# Substitutions in a minibinder against a VOC domain-containing protein

The target is a VOC domain-containing protein: MDLKLEVIVLPVSDVDRAKNFYEAAGFRLDIDYVASEDFRGVQFTPPGSECSIIFGKGVTSAPPGSAQGLYLVVFDIEEARAELVGRGVDVSEVFHDGAGLFHHGHDAGRVVHEEEGDRLTGPHPDRADYGSYADFSDPDGNGWVLQEVKQRAPGR

The starting binder is an 88-residue minibinder: MSPAEKKEAKRRRARAAFRRMVSIRALLDAAQRYGLDAVPNKLRFRFRDGSSKTLNLREALESGMTIDEFRDKAFAPAAKAVELEFLN

This is the structural model for those sequences.
């Protein structure tokens, strides 16, 4: 059985502000449907992805900015960061996690790993796949993580 | 129907219209990624008055329409329909 993640709903407080952010970041605008003062649905797809994000008015009751741990795989973390920064996105410096590849959580715009301690500056020393990161948040605080992968692990 | 019931019904219709547009976008993405033979090519819309309209993706593209032009053409009836069906 295949279970493919299709769409993720992001809670936002200001739909136009969120739309402007994702459009500037280079996400493809798929839909902006204003049905009434009580409903608006906006969909974007990250470039090269099969999964989309949705936000709007009347779309979710979750608190704005409450989505965290949204990972984007990129081929070259330094190039990806530079492109997003050039588009005006406030992307963190590149870092790596000394504790493991499956670090989860996102606290105030940074990756939280299993061990108490700061994230380590720079790309993974060996440029190991899944080992180099950078993060950013949208205007409501929904958190994204860039992760470098040049060759995906078997089964991915 | 009370004003509150009319407002709720309008919201339900808006959400349904949005979901139809999402489905159309997903179909078009699949067509671009895997080709026209991998997807249903007919989009049949049924409207509240009982009428229907059918768009054909293959015919549109073969006539020179772009995917984005077809999307826009399909989104208009998607907003107004009560039902959307994908057919081969």
């Amino acid at each position: 059985m295949d279970l493919k993640l299709e769409v993720i709903v992001l809670p936002v407080s200001d739909v136009d502000r969120a739309k402007n952010f994702y459009e500037a970041a280079g996400f493809r605008l798929d839909i902006d449907y204003v049905a009434s003062e009580d409903f608006r649905g906006v969909q974007f797809t990250p470039p090269g992805s099969e999964c989309s994000i949705i936000f709007g008015k009347g779309v979710t009751s979750a608190p704005p900015g409450s989505a965290q741990g949204l990972y984007l795989v990129v081929f070259d973390i330094e190039e990806a960061r530079a492109e997003l920064v050039g588009r005006g996105v406030d992307v963190s410096e590149v870092f790596h996690d000394g504790a493991g590849l499956f670090h989860h959580g996102h606290d105030a715009g940074r990756v939280v790993h299993e061990e108490e301690g700061d994230r380590l500056t720079g790309p993974h020393p060996d440029r190991a796949d899944y080992g180099s990161y950078a993060d950013f948040s949208d205007p409501d605080g929904n958190g994204w993580v860039l992760q470098e992968v040049k060759q995906r692990a078997p089964g991915r | 129907m009370s004003p509150a019931e009319k407002k709720e019904a309008k919201r339900r219709r808006a959400r349904a219209a949005f979901r139809r547009m999402v489905s159309i976008r997903a179909l078009l993405d699949a067509a671009q990624r895997y080709g026209l033979d991998a997807v249903p090519n007919k989009l049949r819309f049924r409207f509240r008055d009982g009428s229907s309209k059918t768009l054909n993706l293959r015919e549109a593209l073969e006539s020179g329409m772009t995917i984005d032009e077809f999307r826009d053409k399909a989104f208009a009836p998607a907003a107004k329909a009560v039902e959307l069906e994908f057919l081969n």

All structures and outcomes reported here are computed predictions, and none is measured in an assay.

1. The first mutant carries four substitutions in the starting binder, its parent: F18->L, R25->H and R33->Y in helix 1, and F75->Y in helix 3. In the parent, F18 rests on target I31, Y33, F39, G41 and I54, while R25 lies against target D30, R33 forms a salt bridge with target E50, and F75 touches target I31. The combination greatly weakens predicted binding. The mutant cannot be placed reliably on the target, and the loss cannot be assigned to any one substitution. None is retained.

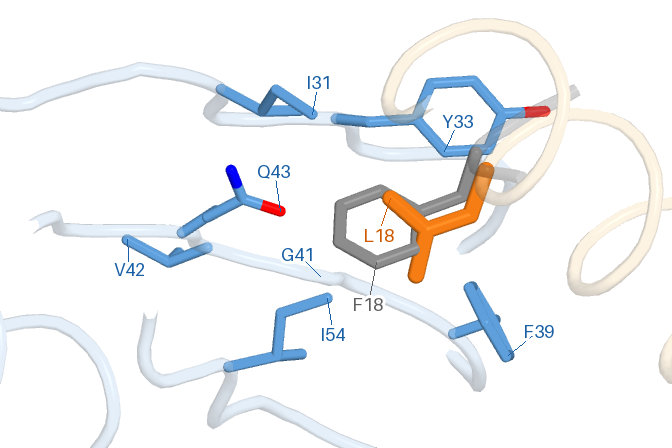
Binder F18->L, with the old side chain in gray, the new one in orange, and target residues including I31, Y33, F39 and I54 in blue. Throughout, dashed lines are the polar contacts of just the one model drawn; only those that persist from model to model count as bonds in the text.

2. R33->M replaces the binder arginine that both lies against target loop residue E50 and pairs with its charge. With this substitution, predicted binding weakens. Methionine still touches E50 but cannot form the salt bridge, and farther along the helix, binder K7 takes over from R11 in packing against target D38. The positive charge at position 33 probably supplies something that contact alone does not.

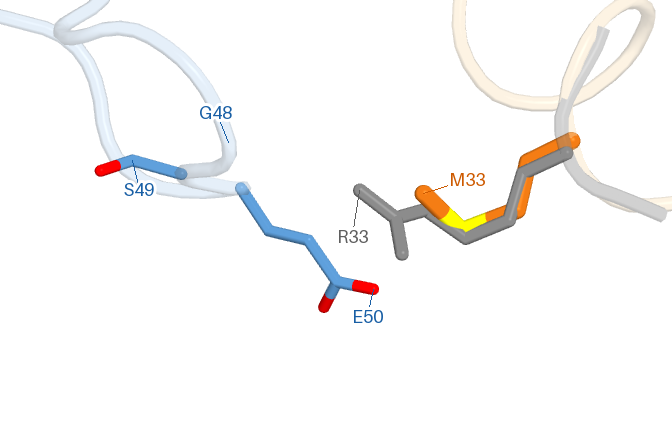
Binder R33->M beside target G48, S49 and E50.

3. A26->V enlarges a helix 1 residue of the binder that only grazes target E6. Relative to the parent, it weakens the modelled association. Valine makes no more contact with E6 than alanine does, and binder R11 no longer packs against target D38. A β-branched side chain suits a helix less well than alanine, so valine may impose a structural cost with no gain at the interface.

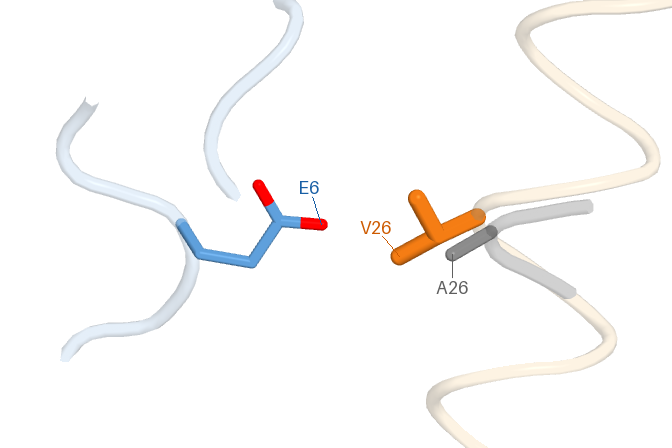
Binder A26->V near target E6.

4. The binder is next modified by D29->L, at a helix 1 aspartate that forms a salt bridge with target R28. Its predicted affinity falls sharply, and no dependable binding arrangement emerges. Leucine resembles aspartate in shape but has no charge, which suggests that the pairing with R28 helps to hold the helix in position.

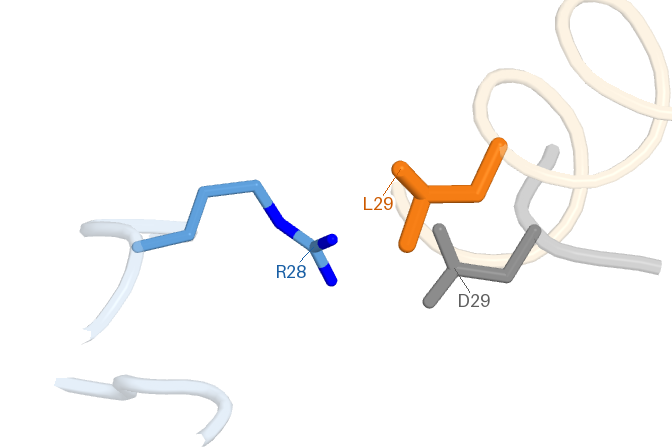
Binder D29->L beside target R28.

5. V22->L lengthens a binder side chain in helix 1 that sits against I31, on a target strand. The substitution weakens computed binding. Leucine keeps the I31 contact and also reaches target Q43, so lost contacts do not explain the result. The larger nonpolar group may fit poorly beside the polar glutamine.

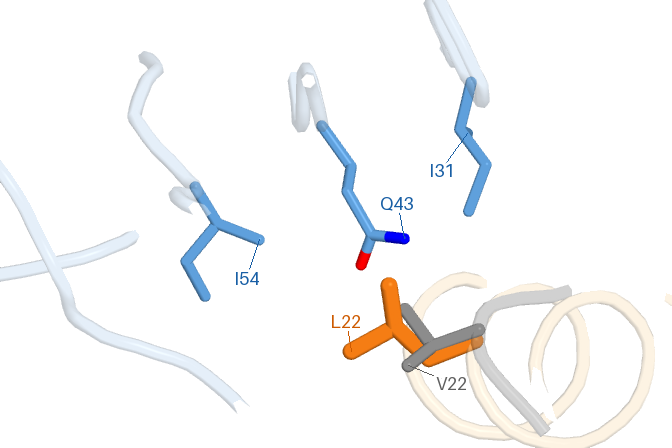
Binder V22->L among target I31, Q43 and I54.

6. D29->W puts a large aromatic ring in place of the binder's salt-bridge partner for target R28. With tryptophan here, predicted binding weakens. The ring lies against R28 and binder R25 gains a hydrogen bond to the backbone of target D30, but binder V22 and R33 lose their packing against target I31 and E50, respectively. Contact between the ring and the arginine may explain why tryptophan costs less than leucine, although neither appears to make up for the missing charge.

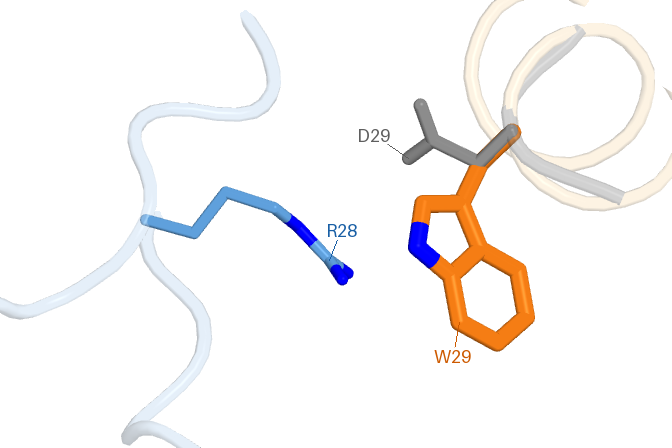
Binder D29->W beside target R28, with the parent superimposed on the mutant's pose.

7. R25->K exchanges one positive residue for another where the binder touches target D30 and comes close to the like charge of target R28. Compared with the parent, still the starting design, the mutant has a weaker predicted association. Lysine keeps the D30 contact and adds a salt bridge to it, yet its charge remains near R28. The new bridge does not yield a net gain, and the contacts do not show why lysine fares worse than arginine.

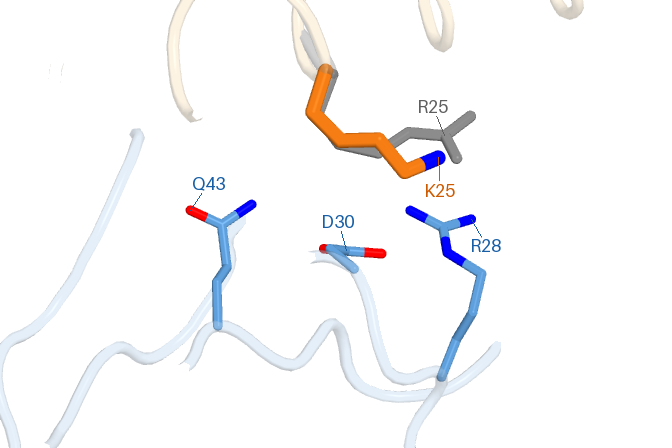
Binder R25->K with target R28, D30 and Q43.

8. Through R25->Q, the same binder arginine, lying against target D30 and near target R28, becomes a neutral amide. Predicted affinity rises. Glutamine preserves the contact with D30 without bringing a positive charge up to R28, so relief of repulsion is the likely benefit. This mutant becomes the parent.

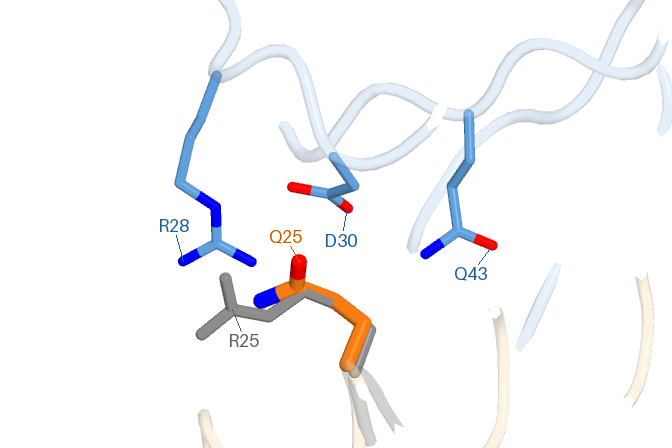
Binder R25->Q with target R28, D30 and Q43.

9. K73->R alters a helix 3 residue of the binder that has no consistent contact with the target. The substitution greatly weakens predicted binding and leaves the binder's placement uncertain. The charge is unchanged and the lysine has no interface contact to lose, so the contacts offer no explanation. The parent keeps K73.

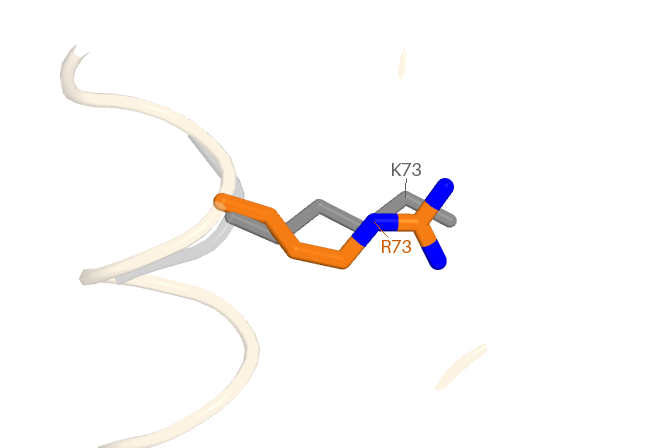
Binder K73->R, superimposed on the parent's pose, with no target residue near enough to draw.

10. R11->Y replaces a helix 1 arginine of the binder that, in the current parent, leans against target loop residue D38. With tyrosine, predicted binding holds steady. The ring instead contacts target F39 and G58, and the residue forms a hydrogen bond to the G58 backbone. The new interactions seem roughly to balance the one given up, and the substitution is not carried forward.

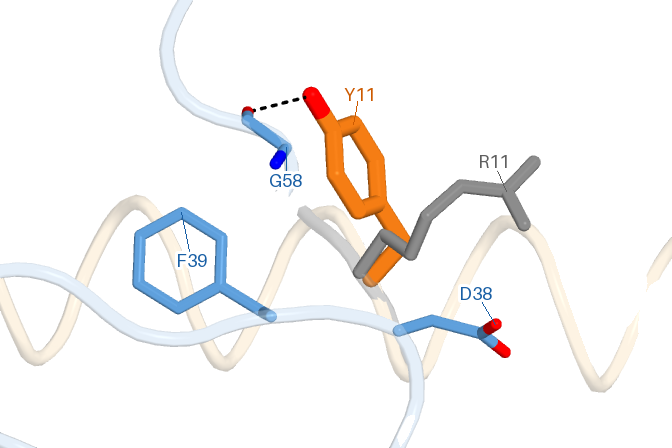
Binder R11->Y with target D38, F39 and G58.

11. R71->K shortens a binder side chain in helix 3 that only brushes target L29 and D30. Relative to the parent, it strengthens the modelled association. Lysine donates a hydrogen bond to the backbone of D30, and this change from a marginal contact to a defined one probably accounts for the gain. The mutant, carrying Q25 and K71, becomes the parent.

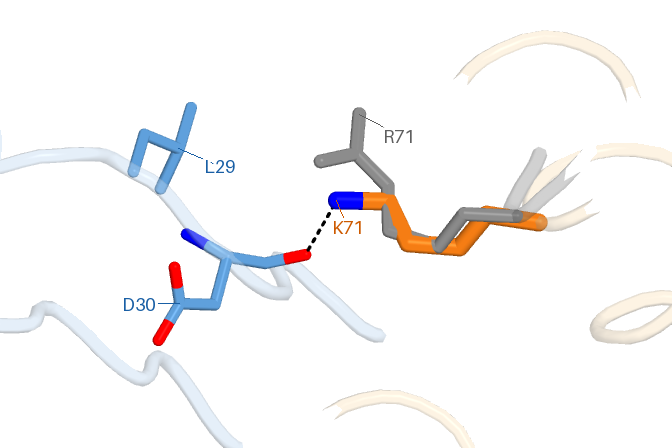
Binder R71->K beside target L29 and D30.

12. The binder is modified at four positions together: A4->L, R12->Q and Q32->E in helix 1, and P77->A in helix 3. None of the original residues is in sustained contact with the target. Predicted affinity rises, although the new residues also stay out of the interface. The effect may be indirect, through a more regular helix 3 without proline or through reduced positive charge on the binder, but no single substitution can be credited. All four pass into the new parent.

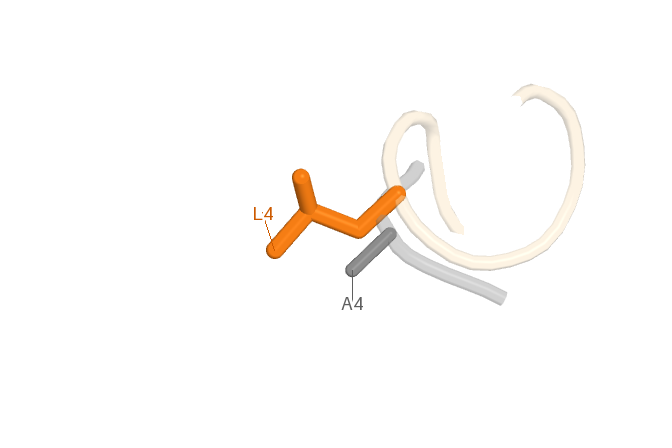
Binder A4->L, with no target residue near enough to draw.

13. Q25->H places an imidazole ring where the binder's glutamine rests against target D30. The substitution greatly weakens computed binding. Histidine keeps that contact and adds hydrogen bonds to target R28 and D30, so the contacts do not account for the loss. One possibility is that the rigid ring is harder to accommodate between these charged residues than a flexible amide.

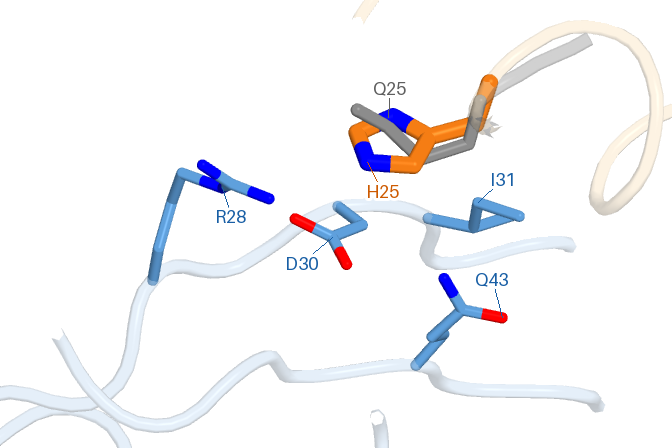
Binder Q25->H with target R28, D30, I31 and Q43.

14. K7->E, A14->K, F18->P and R33->N are introduced together along binder helix 1. In the parent, K7 and R33 form salt bridges with target D38 and E50, A14 touches target F39, and F18 covers the nonpolar patch around target I31. With these substitutions, predicted binding weakens severely, and no reliable complex is obtained. Each could contribute: glutamate brings a like charge toward D38, lysine may crowd F39, proline removes the ring and tends to break a helix, and asparagine has no charge to offer E50. Their effects cannot be separated.

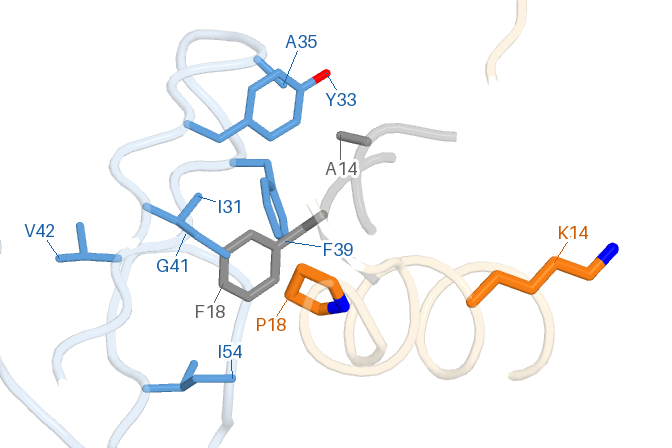
Binder F18->P and A14->K, superimposed on the parent's pose, with target residues including I31, Y33, A35 and F39.

15. F18->D, made alone, puts a carboxylate in place of the binder ring that covers target I31, Y33, F39, G41 and I54. Relative to the parent, the predicted association is far weaker, and the mutant has no well-defined position on the target. Burying a charge against these largely nonpolar strand residues is probably costly, and the short side chain cannot fill the space left by the ring.

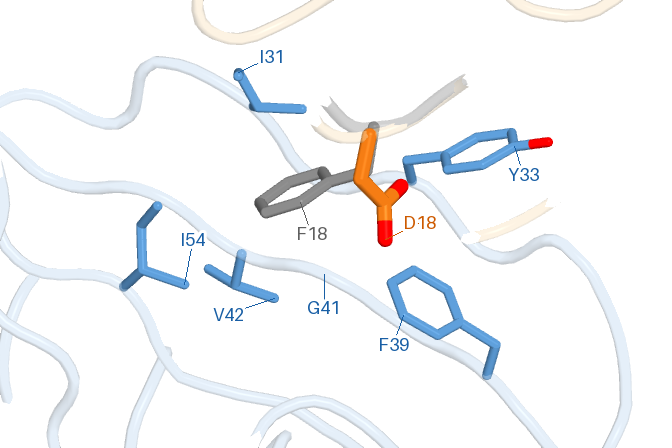
Binder F18->D, superimposed on the parent's pose, with target residues including I31, Y33, F39 and I54.

16. Through F18->L, the binder ring on that same target patch becomes a smaller aliphatic group. Predicted affinity is about unchanged. Leucine keeps contact with target I31, F39 and G41 but not Y33 or I54, and binder V22 loses its contact with I31. Set beside the aspartate result, this suggests that nonpolar character matters more here than aromaticity. It also hints that F18->L alone does not explain mutant 1, although the parents differ. F18 is retained.

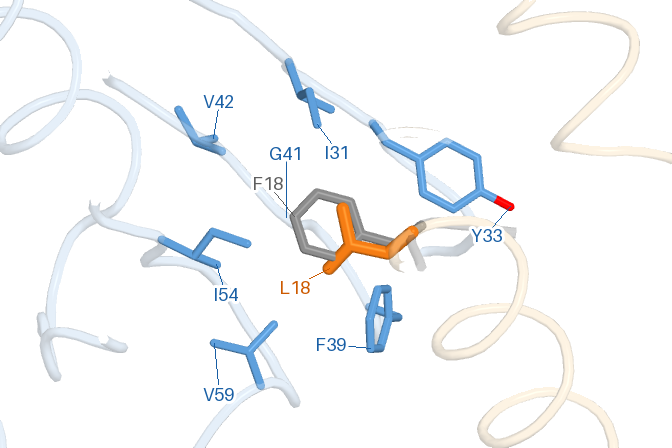
Binder F18->L with target residues including I31, Y33, F39, G41 and I54.

17. Q25->R restores the starting residue at the binder position that touches target D30. The reversion weakens predicted binding. Arginine still contacts D30, but its charge again lies near target R28, and binder K71 loses its hydrogen bond to the D30 backbone. This supports the repulsion inferred from mutant 8 and suggests that binder positions 25 and 71 influence each other through their shared partner. Q25 stays.

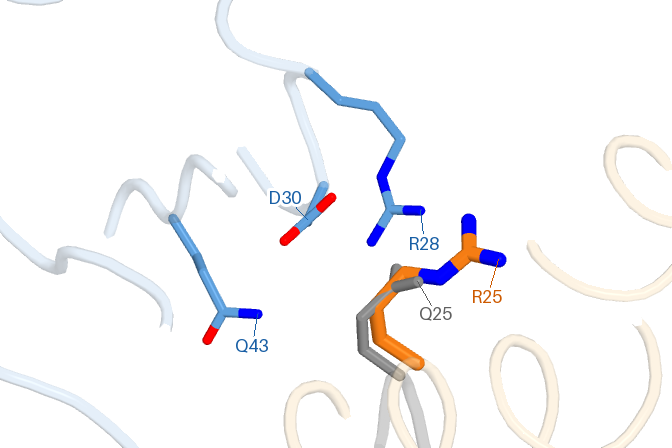
Binder Q25->R with target R28, D30 and Q43.

18. K10->R changes a helix 1 lysine of the binder that makes only glancing contact with target S36. With arginine, predicted binding holds steady. The new side chain skims target D38 instead, without forming a salt bridge. Position 10 appears too peripheral for this exchange to matter, and the parent is kept.

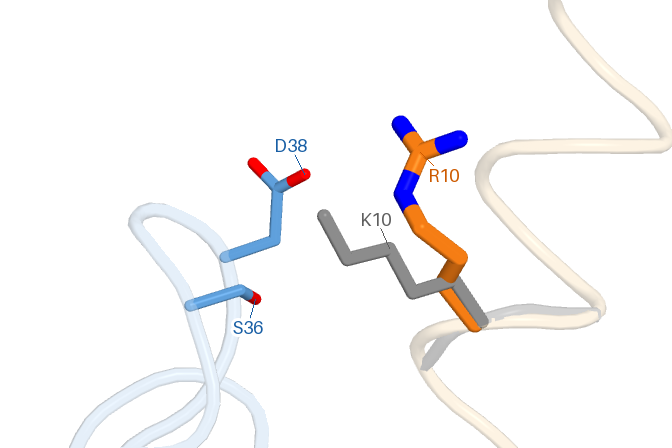
Binder K10->R near target S36 and D38.

The best design overall is mutant 12, which carries A4->L, R12->Q, R25->Q, Q32->E, R71->K and P77->A. It is predicted to bind far better than the starting design, and its interface is modelled with confidence.

Its sequence is: MSPLEKKEAKRQRARAAFRRMVSIQALLDAAERYGLDAVPNKLRFRFRDGSSKTLNLREALESGMTIDEFKDKAFAAAAKAVELEFLN

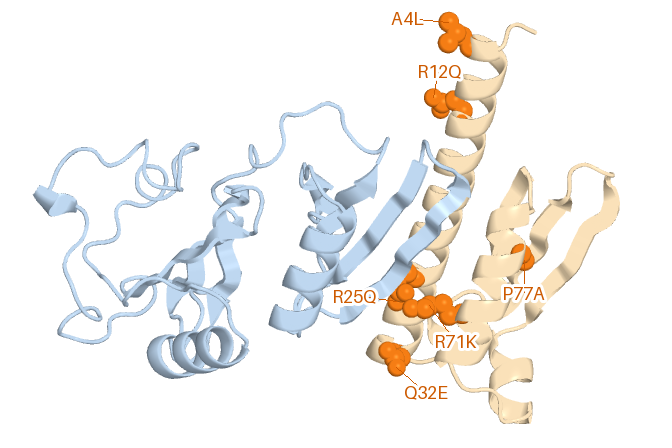
The whole final complex, with the target in pale blue, the binder in pale orange, and side chains that differ from the start as orange spheres.

The predictions favor a binder that covers the target's strand residues I31, Y33, F39, G41 and I54 with nonpolar side chains. Binder F18 is central, supported by A14, A17, M21 and V22 in helix 1 and by F75 and A79 in helix 3. Position 18 accepts phenylalanine or leucine but not aspartate. Extra bulk nearby is not rewarded where tested, since valine is preferred to leucine at binder position 22, and alanine to valine at 26.

Around this patch, the predictions favor complementary charges: an acidic residue at binder position 29 for target R28, and a basic one at 33 for target E50. Binder K7 also pairs with target D38, and binder R15 meets target F39 and the G58 backbone, although neither is tested alone. At target D30, the preferred arrangement is a neutral, flexible glutamine at binder position 25 together with a lysine at 71 that reaches the target backbone. Positions outside the interface can shift the outcome in either direction, and added contacts do not by themselves mean stronger predicted binding. The changes to avoid in the binder are a charge buried in the nonpolar patch, loss of the salt bridges at 29 and 33, arginine at 73, and arginine, lysine or histidine at 25.